Designing an antibody Fv against a plant serine/threonine-protein phosphatase

The site on this flowering-plant serine/threonine-protein phosphatase posed a mixed chemical problem. Its helices carried leucines and alanines among lysines, arginines and glutamates, so a binder had to cover greasy surface while accommodating the charges beside it. All structures and outcomes here came from computer prediction, and none was measured in an assay.

Target sequence, possibly a single domain of the protein: MKKIFGAKKSKDAIQDATSQINKRGESVDEKIKAMDEELERYKEQIRKARPGPSQEAIKARALRLLKHRRLYEEQRNMLKDAKQAMSAMKAANKEMSSRG

Starting Fv: VH: QVQLLESGGKLVKPGGSLRLSCAASGFTFSKHDMIWIRQAPGKGLEWISYILRDGWIMIYADSLMGRFTISRDNAKNSLYLQMNSLRTEDTAVYYCARGLDVPVSPLILEEITDHWGQGTLVTVSS VL: DIVMTQSPLSLPVTPGEPASISCRSSQSLLDDDGVNNLEWYLQKPGQSPQLLIYLASNRASGVPDRFSGSGSGTDFTLKISRVEAEDAGVYYCMQTEHFPYTFGGGTKVEIK

Binder residues are marked HC (heavy chain) or LC (light chain), and unmarked residues are the target's. Numbering runs sequentially along each chain and follows no antibody scheme. Each mutant was built on and compared with the parent sequence, the best design up to that point.

Mutant 1 carried HC Arg53Lys + Asp101Ser + Pro106Gly. HC Arg53 had packed against Arg70 despite their like charges, HC Asp101 had grazed Arg70, and HC Pro106 had grazed Leu71. Predicted binding was greatly reduced, and the model found no reliable placement for the Fv. Removing an acid near Arg70 or loosening CDR-H3 with glycine could have been responsible, but the swaps were not separated.

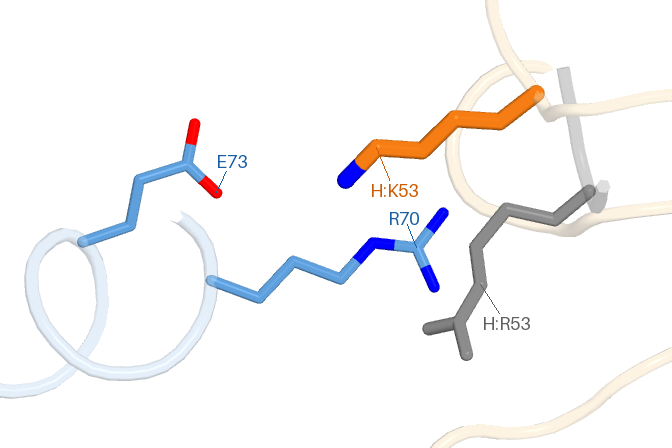
HC Arg53Lys near Arg70 and Glu73, with the old side chain gray, the new one orange and target residues blue. Dashes in these pictures mark polar contacts in a single prediction; the text follows the consensus of the predictions, so the two can differ.

Mutant 2 combined HC Trp56Thr + Met58Trp in CDR-H2. HC Trp56 had lain against Leu39, Lys43, Ala62 and Leu66, while HC Met58 had hydrogen-bonded to Lys59 through the backbone. The modelled interaction got much weaker, with no dependable pose. Threonine was probably too small to replace an indole ring spread across that largely nonpolar patch.

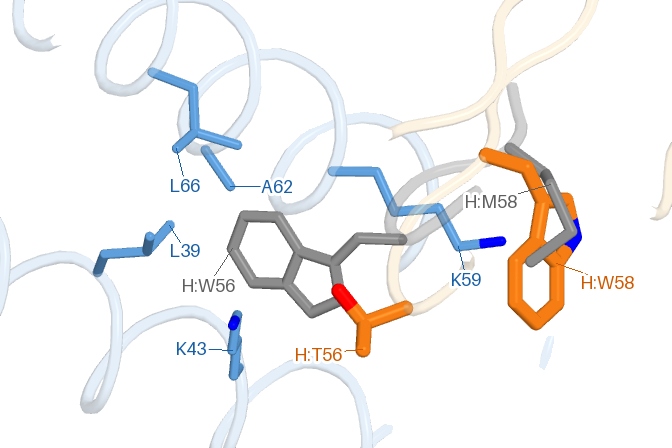
HC Trp56Thr + Met58Trp with Leu39, Lys43, Lys59, Ala62 and Leu66.

Mutant 3 was HC Trp56Tyr + Leu107Tyr. It changed the same tryptophan over Leu39 and Leu66, along with a CDR-H3 leucine that had brushed Leu71 and Gln75. It was predicted to bind far worse and could not be placed with confidence. A smaller, more polar ring may have been a poor substitute for indole, though the added bulk at HC 107 could also have interfered.

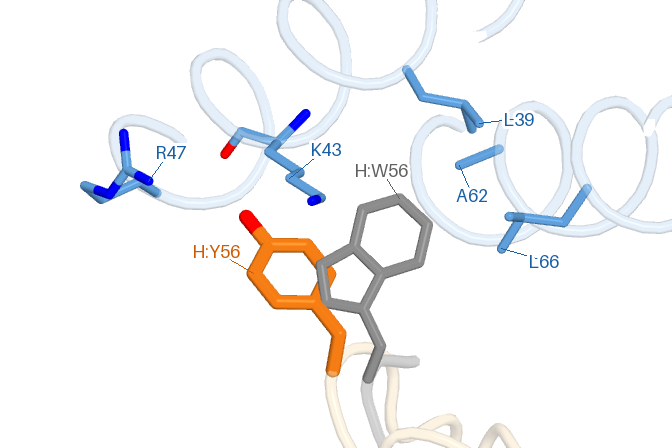
HC Trp56Tyr beside Leu39, Lys43, Arg47, Ala62 and Leu66.

Mutant 4 paired HC Met58Trp + LC Glu97Leu. HC Met58 had made the backbone bond to Lys59, and LC Glu97 had had no lasting target contact. Predicted binding was improved, and this became the parent sequence. HC Trp58 kept the backbone bond, LC Leu97 stayed off the target, and HC Glu110 gained a salt bridge to Lys67. Any benefit seemed indirect and could not be assigned to either swap. Tolerance of HC Trp58 here pointed to HC Trp56Thr as the problem in mutant 2.

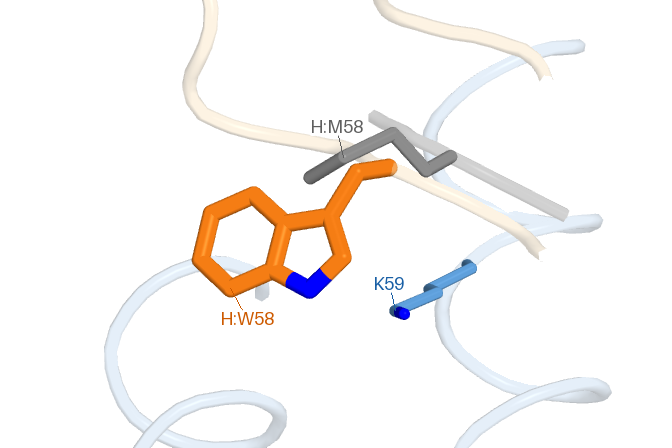
HC Met58Trp next to Lys59.

Mutant 5 introduced HC Ile57Leu + Ile108Val. HC Ile57 had rested on Lys59 and Leu63, and HC Ile108 had only skimmed Leu71. These conservative swaps left the modelled interaction much weaker. HC Leu57 kept Lys59 but lost Leu63, while HC Val108 still skimmed Leu71. HC Met65 picked up Glu56, but HC Trp56 lost Ile46 and the HC Glu110 bridge to Lys67 broke. Moving the side-chain branch at HC 57 may have disturbed how the loop sat on the helix.

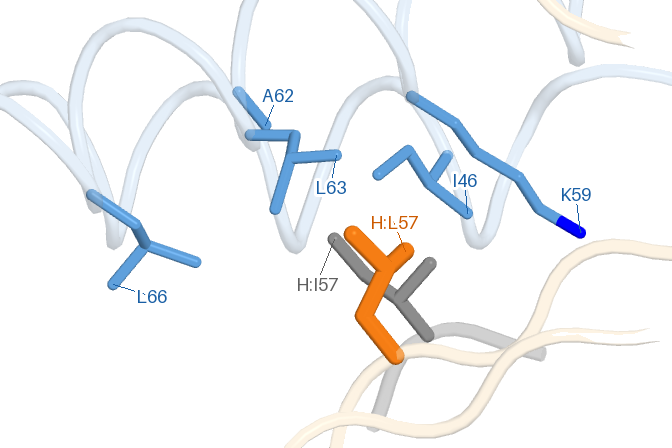
HC Ile57Leu among Ile46, Lys59, Ala62, Leu63 and Leu66.

Mutant 6 contained HC Leu100Asn + LC Leu97Phe, at positions that had not consistently touched the target. Predicted binding was essentially unchanged, and the parent sequence was kept. Neither new residue made a steady contact, which probably explained why such different chemistry was tolerated.

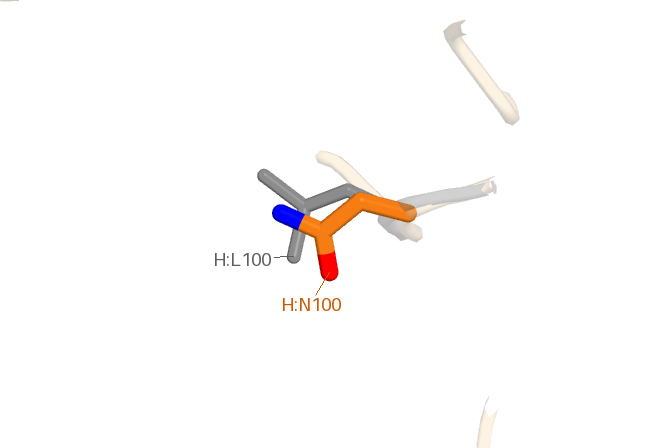
HC Leu100Asn, with no target residue near enough to draw.

Mutant 7 made the swaps HC Ile57Glu + Glu110Trp. The isoleucine had packed on Lys59 and Leu63, and the glutamate had paired with Lys67. The Fv was predicted to bind much worse and had no trustworthy pose. Putting a carboxylate against Leu63 was plausibly costly even with Lys59 nearby, and tryptophan could not supply the charge that had paired with Lys67.

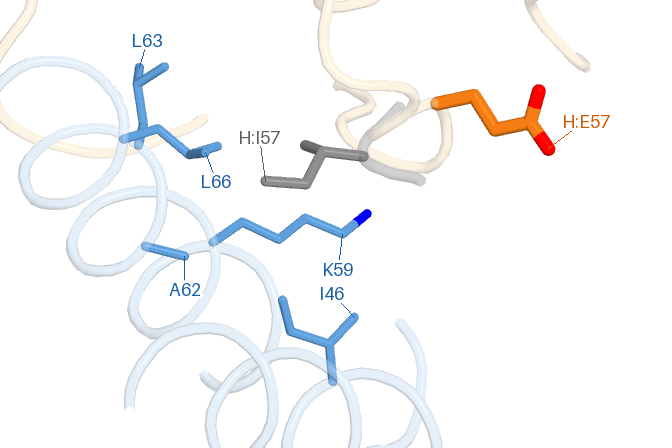
HC Ile57Glu with Ile46, Lys59, Ala62, Leu63 and Leu66.

Mutant 8 altered CDR-H3 with HC Pro106Ala + Ile108Val + Leu109Gly. The first two residues had lightly touched Leu71, while HC Leu109 had packed against Arg70 and Leu71. Predicted binding fell sharply, and the model did not settle on a complex. Every swap made a side chain smaller, so the loop likely lost both nonpolar cover for Leu71 and some rigidity.

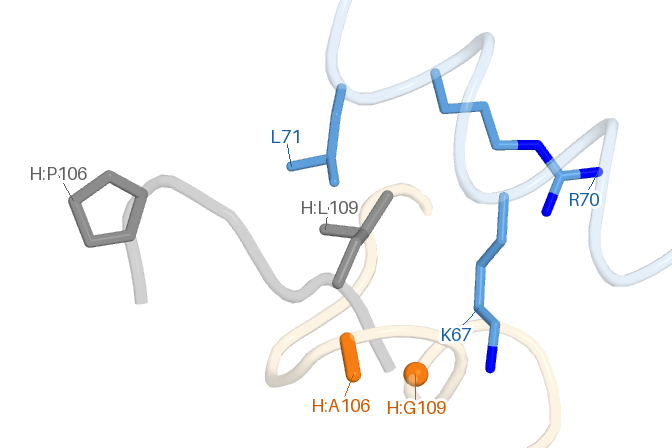
HC Leu109Gly + Pro106Ala, overlaid on the parent pose near Lys67, Arg70 and Leu71.

Mutant 9 was HC Ile57Leu + Trp58Lys + Asp101Glu. HC Ile57 had contacted Lys59 and Leu63, HC Trp58 had made the backbone bond to Lys59, and HC Asp101 had just reached Arg70. The modelled interaction weakened greatly. Yet the contacts at HC 57 and 58 survived, and the longer HC Glu101 packed on Arg70 and formed a salt bridge with it. HC Glu111 replaced HC Glu110 as the partner of Lys67, and HC Trp56 lost Leu39. That lost packing, or a new positive charge near Lys59, may have outweighed the added bridge.

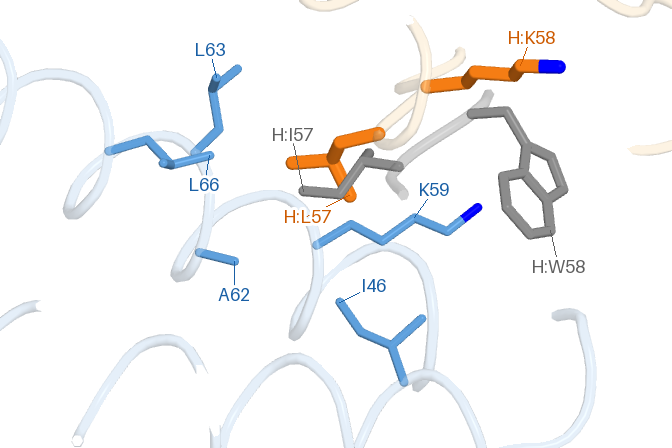
HC Ile57Leu + Trp58Lys near Ile46, Lys59, Ala62, Leu63 and Leu66.

Mutant 10 brought together HC Tyr50Gly + Ile108Ala + Leu109Tyr. HC Tyr50 had covered Leu63, HC Ile108 had grazed Leu71, and HC Leu109 had lain on Arg70 and Leu71. Predicted binding was heavily reduced, and no convincing pose emerged. Glycine probably left a gap beside Leu63, and tyrosine may have fitted poorly in place of the leucine.

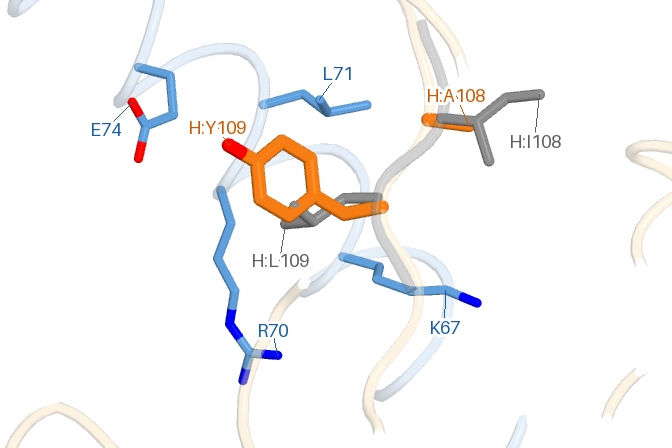
HC Leu109Tyr + Ile108Ala, superposed on the parent pose beside Lys67, Arg70, Leu71 and Glu74.

Mutant 11 carried HC Ile108Leu + LC Phe99Leu. HC Ile108 had made a glancing contact with Leu71, and LC Phe99 had packed on Leu63. This mutant was predicted to bind far worse, with its position on the target uncertain. Both swaps preserved hydrophobicity, so shape was the likelier cause, perhaps because leucine lacked the reach and flat face of the phenyl ring.

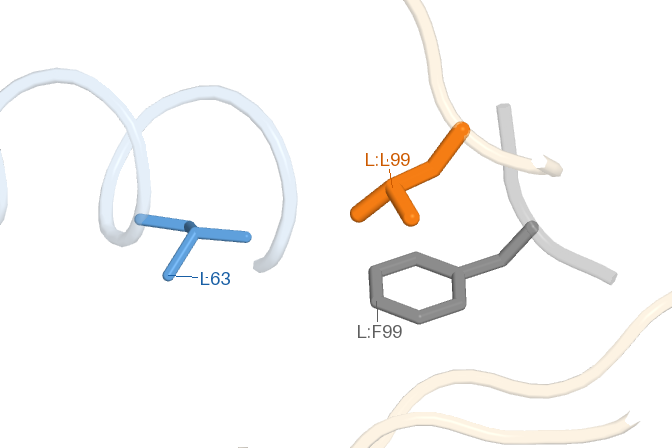
LC Phe99Leu opposite Leu63.

Mutant 12 combined HC Leu52Glu + Leu107Val. HC Leu52 had sat against Leu66, and HC Leu107 had brushed Leu71. The modelled interaction got weaker. HC Glu52 still touched Leu66 and gained a salt bridge to Arg70, but the pose moved. HC Val107 had no steady contact, HC Leu109 left Arg70 and Leu71, and HC Glu110 left Lys67. The new ion pair apparently did not repay the lost CDR-H3 contacts.

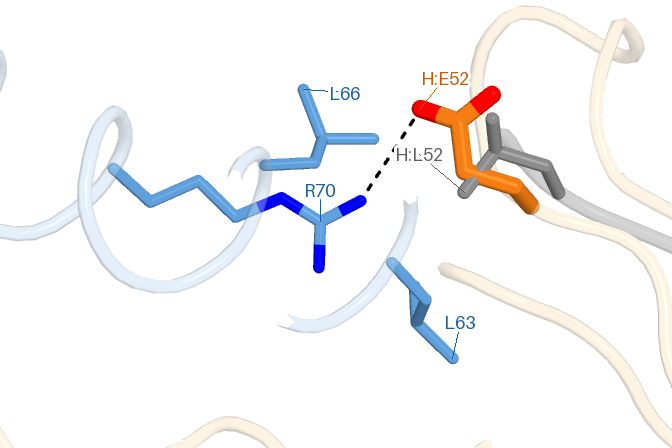
HC Leu52Glu with Leu63, Leu66 and Arg70.

Mutant 13 introduced HC Leu52Ile + Ile59Phe + Pro103Lys. HC Leu52 had packed on Leu66 and HC Ile59 on Lys59, while HC Pro103 had had no regular partner. It was predicted to bind better and became the parent sequence. In a shifted pose, HC Ile52 kept Leu66, HC Phe59 covered both Lys59 and Ala60, and HC Lys103 grazed Leu71. HC Tyr50 hydrogen-bonded to Lys67, HC Arg53 paired with Glu73, and HC Trp56 gained Ala62. The broader CDR-H2 contact may have offset the loss of the HC Leu109 packing and HC Glu110 bridge, though no swap was isolated.

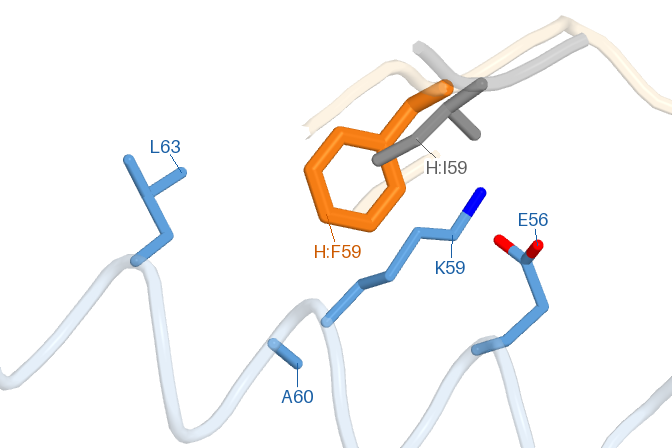
HC Ile59Phe beside Glu56, Lys59, Ala60 and Leu63.

Mutant 14 was HC Ile57Leu + Phe59Ile. HC Ile57 had packed on Lys59, Ala62 and Leu63, and HC Phe59 on Lys59 and Ala60. Predicted binding was reduced. HC Leu57 lost Ala62, and HC Ile59 only skimmed Glu56, Lys59 and Leu63. HC Trp56 lost Ile46 and Ala62, and HC Arg53 parted from Glu73, although HC Leu109 regained Arg70 and Leu71 and HC Glu111 bridged to Lys67. As in mutants 5 and 9, leucine at HC 57 came with poorer packing of the neighbouring tryptophan, suggesting that isoleucine helped position it.

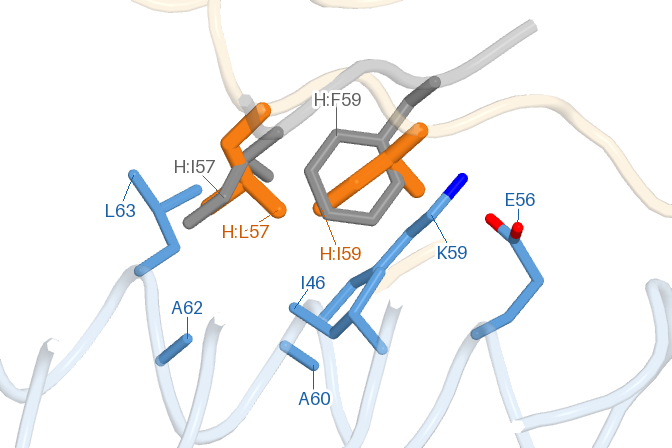
HC Ile57Leu + Phe59Ile among Ile46, Glu56, Lys59, Ala60, Ala62 and Leu63.

Mutant 15 paired HC Trp58Met + Glu111Thr. HC Trp58 had packed on Ile46 and made the backbone bond to Lys59, while HC Glu111 had had no steady contact in this parent. The modelled interaction got stronger, and both swaps were carried forward. HC Met58 kept the backbone bond, and HC Thr111 hydrogen-bonded to Lys67 as HC Tyr50 let go of it. HC Trp56 lost Ala62 and HC Val104 lost Leu71, but HC Lys103 settled on Leu71 and HC Leu109 on Lys67 and Arg70. The short, neutral threonine may have let CDR-H3 sit closer, though the return to methionine could also have contributed.

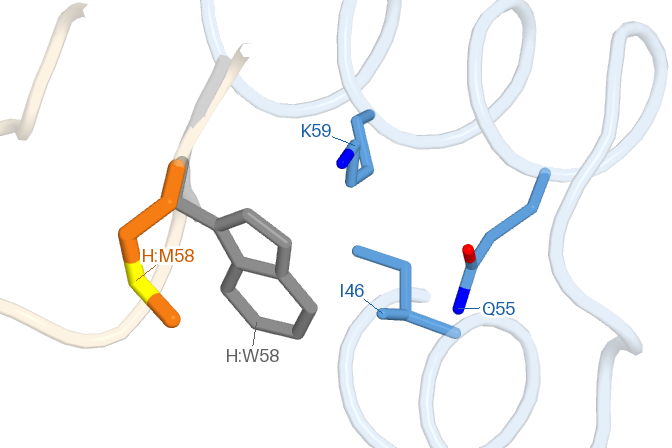
HC Trp58Met near Ile46, Gln55 and Lys59.

Mutant 16 carried HC Trp56Gln + Lys103Ile + Leu109Trp. HC Trp56 had rested on Leu39 and Lys43, HC Lys103 had packed on Leu71 and paired with Glu74, and HC Leu109 had covered Lys67, Arg70 and Leu71. Predicted binding dropped steeply, leaving no reliable pose. Losing the indole, removing the charge facing Glu74 or crowding HC 109 could each have been to blame.

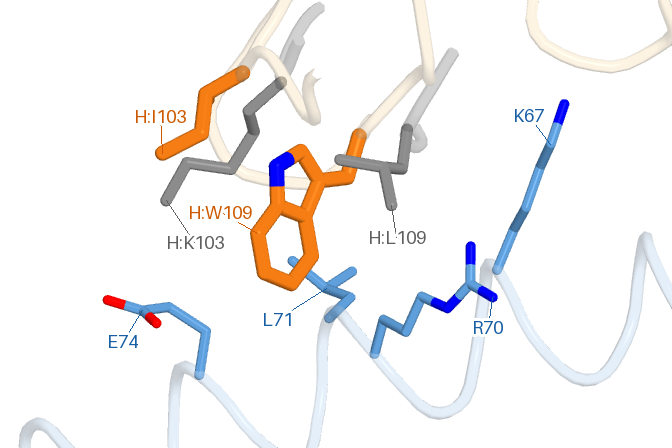
HC Leu109Trp + Lys103Ile with Lys67, Arg70, Leu71 and Glu74.

Mutant 15 was the best design overall. It differed from the start by HC Leu52Ile + Ile59Phe + Pro103Lys + Glu111Thr and LC Glu97Leu. It was predicted to bind far better than the starting Fv, with moderate confidence in the modelled interface.

Final Fv: VH: QVQLLESGGKLVKPGGSLRLSCAASGFTFSKHDMIWIRQAPGKGLEWISYIIRDGWIMFYADSLMGRFTISRDNAKNSLYLQMNSLRTEDTAVYYCARGLDVKVSPLILETITDHWGQGTLVTVSS VL: DIVMTQSPLSLPVTPGEPASISCRSSQSLLDDDGVNNLEWYLQKPGQSPQLLIYLASNRASGVPDRFSGSGSGTDFTLKISRVEAEDAGVYYCMQTLHFPYTFGGGTKVEIK

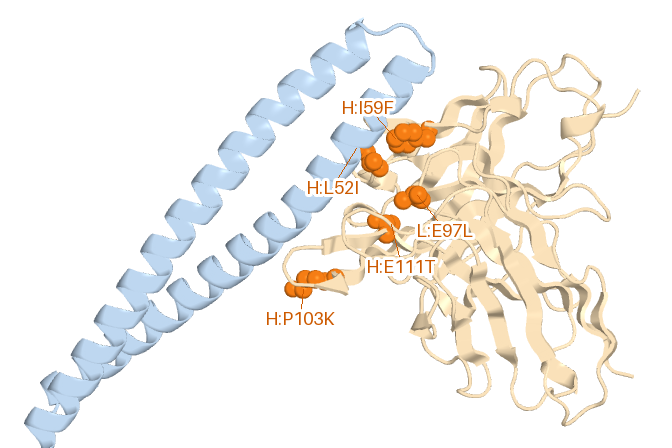
The final complex, with the target pale blue, the binder pale orange and side chains that differ from the start as orange spheres.

The predictions favored a closely fitted nonpolar core: tryptophan at HC 56 over Leu39 and Lys43, isoleucine at HC 57 on Lys59 and Ala62, and an aliphatic residue at HC 52 on Leu66. Phenylalanines at HC 59 and LC 99 covered Leu63, and leucine at HC 109 lay across Lys67, Arg70 and Leu71. HC 58 bonded through its backbone and accepted methionine or tryptophan. Around this core, the favored design placed HC Asp33 and Asp101 against Arg70, HC Arg53 against Glu73, HC Lys103 against Glu74, and the hydroxyl of HC Thr111 against Lys67.

Because swaps always came in groups, the preferences at single positions remained inferences. The predictions argued against replacing HC Trp56 or Ile57, even conservatively, against putting glycine or a large ring at HC 109, and against stripping the aromatic side chain from HC 50 or LC 99. They also disfavored gaining a salt bridge to Arg70 at the expense of nonpolar packing.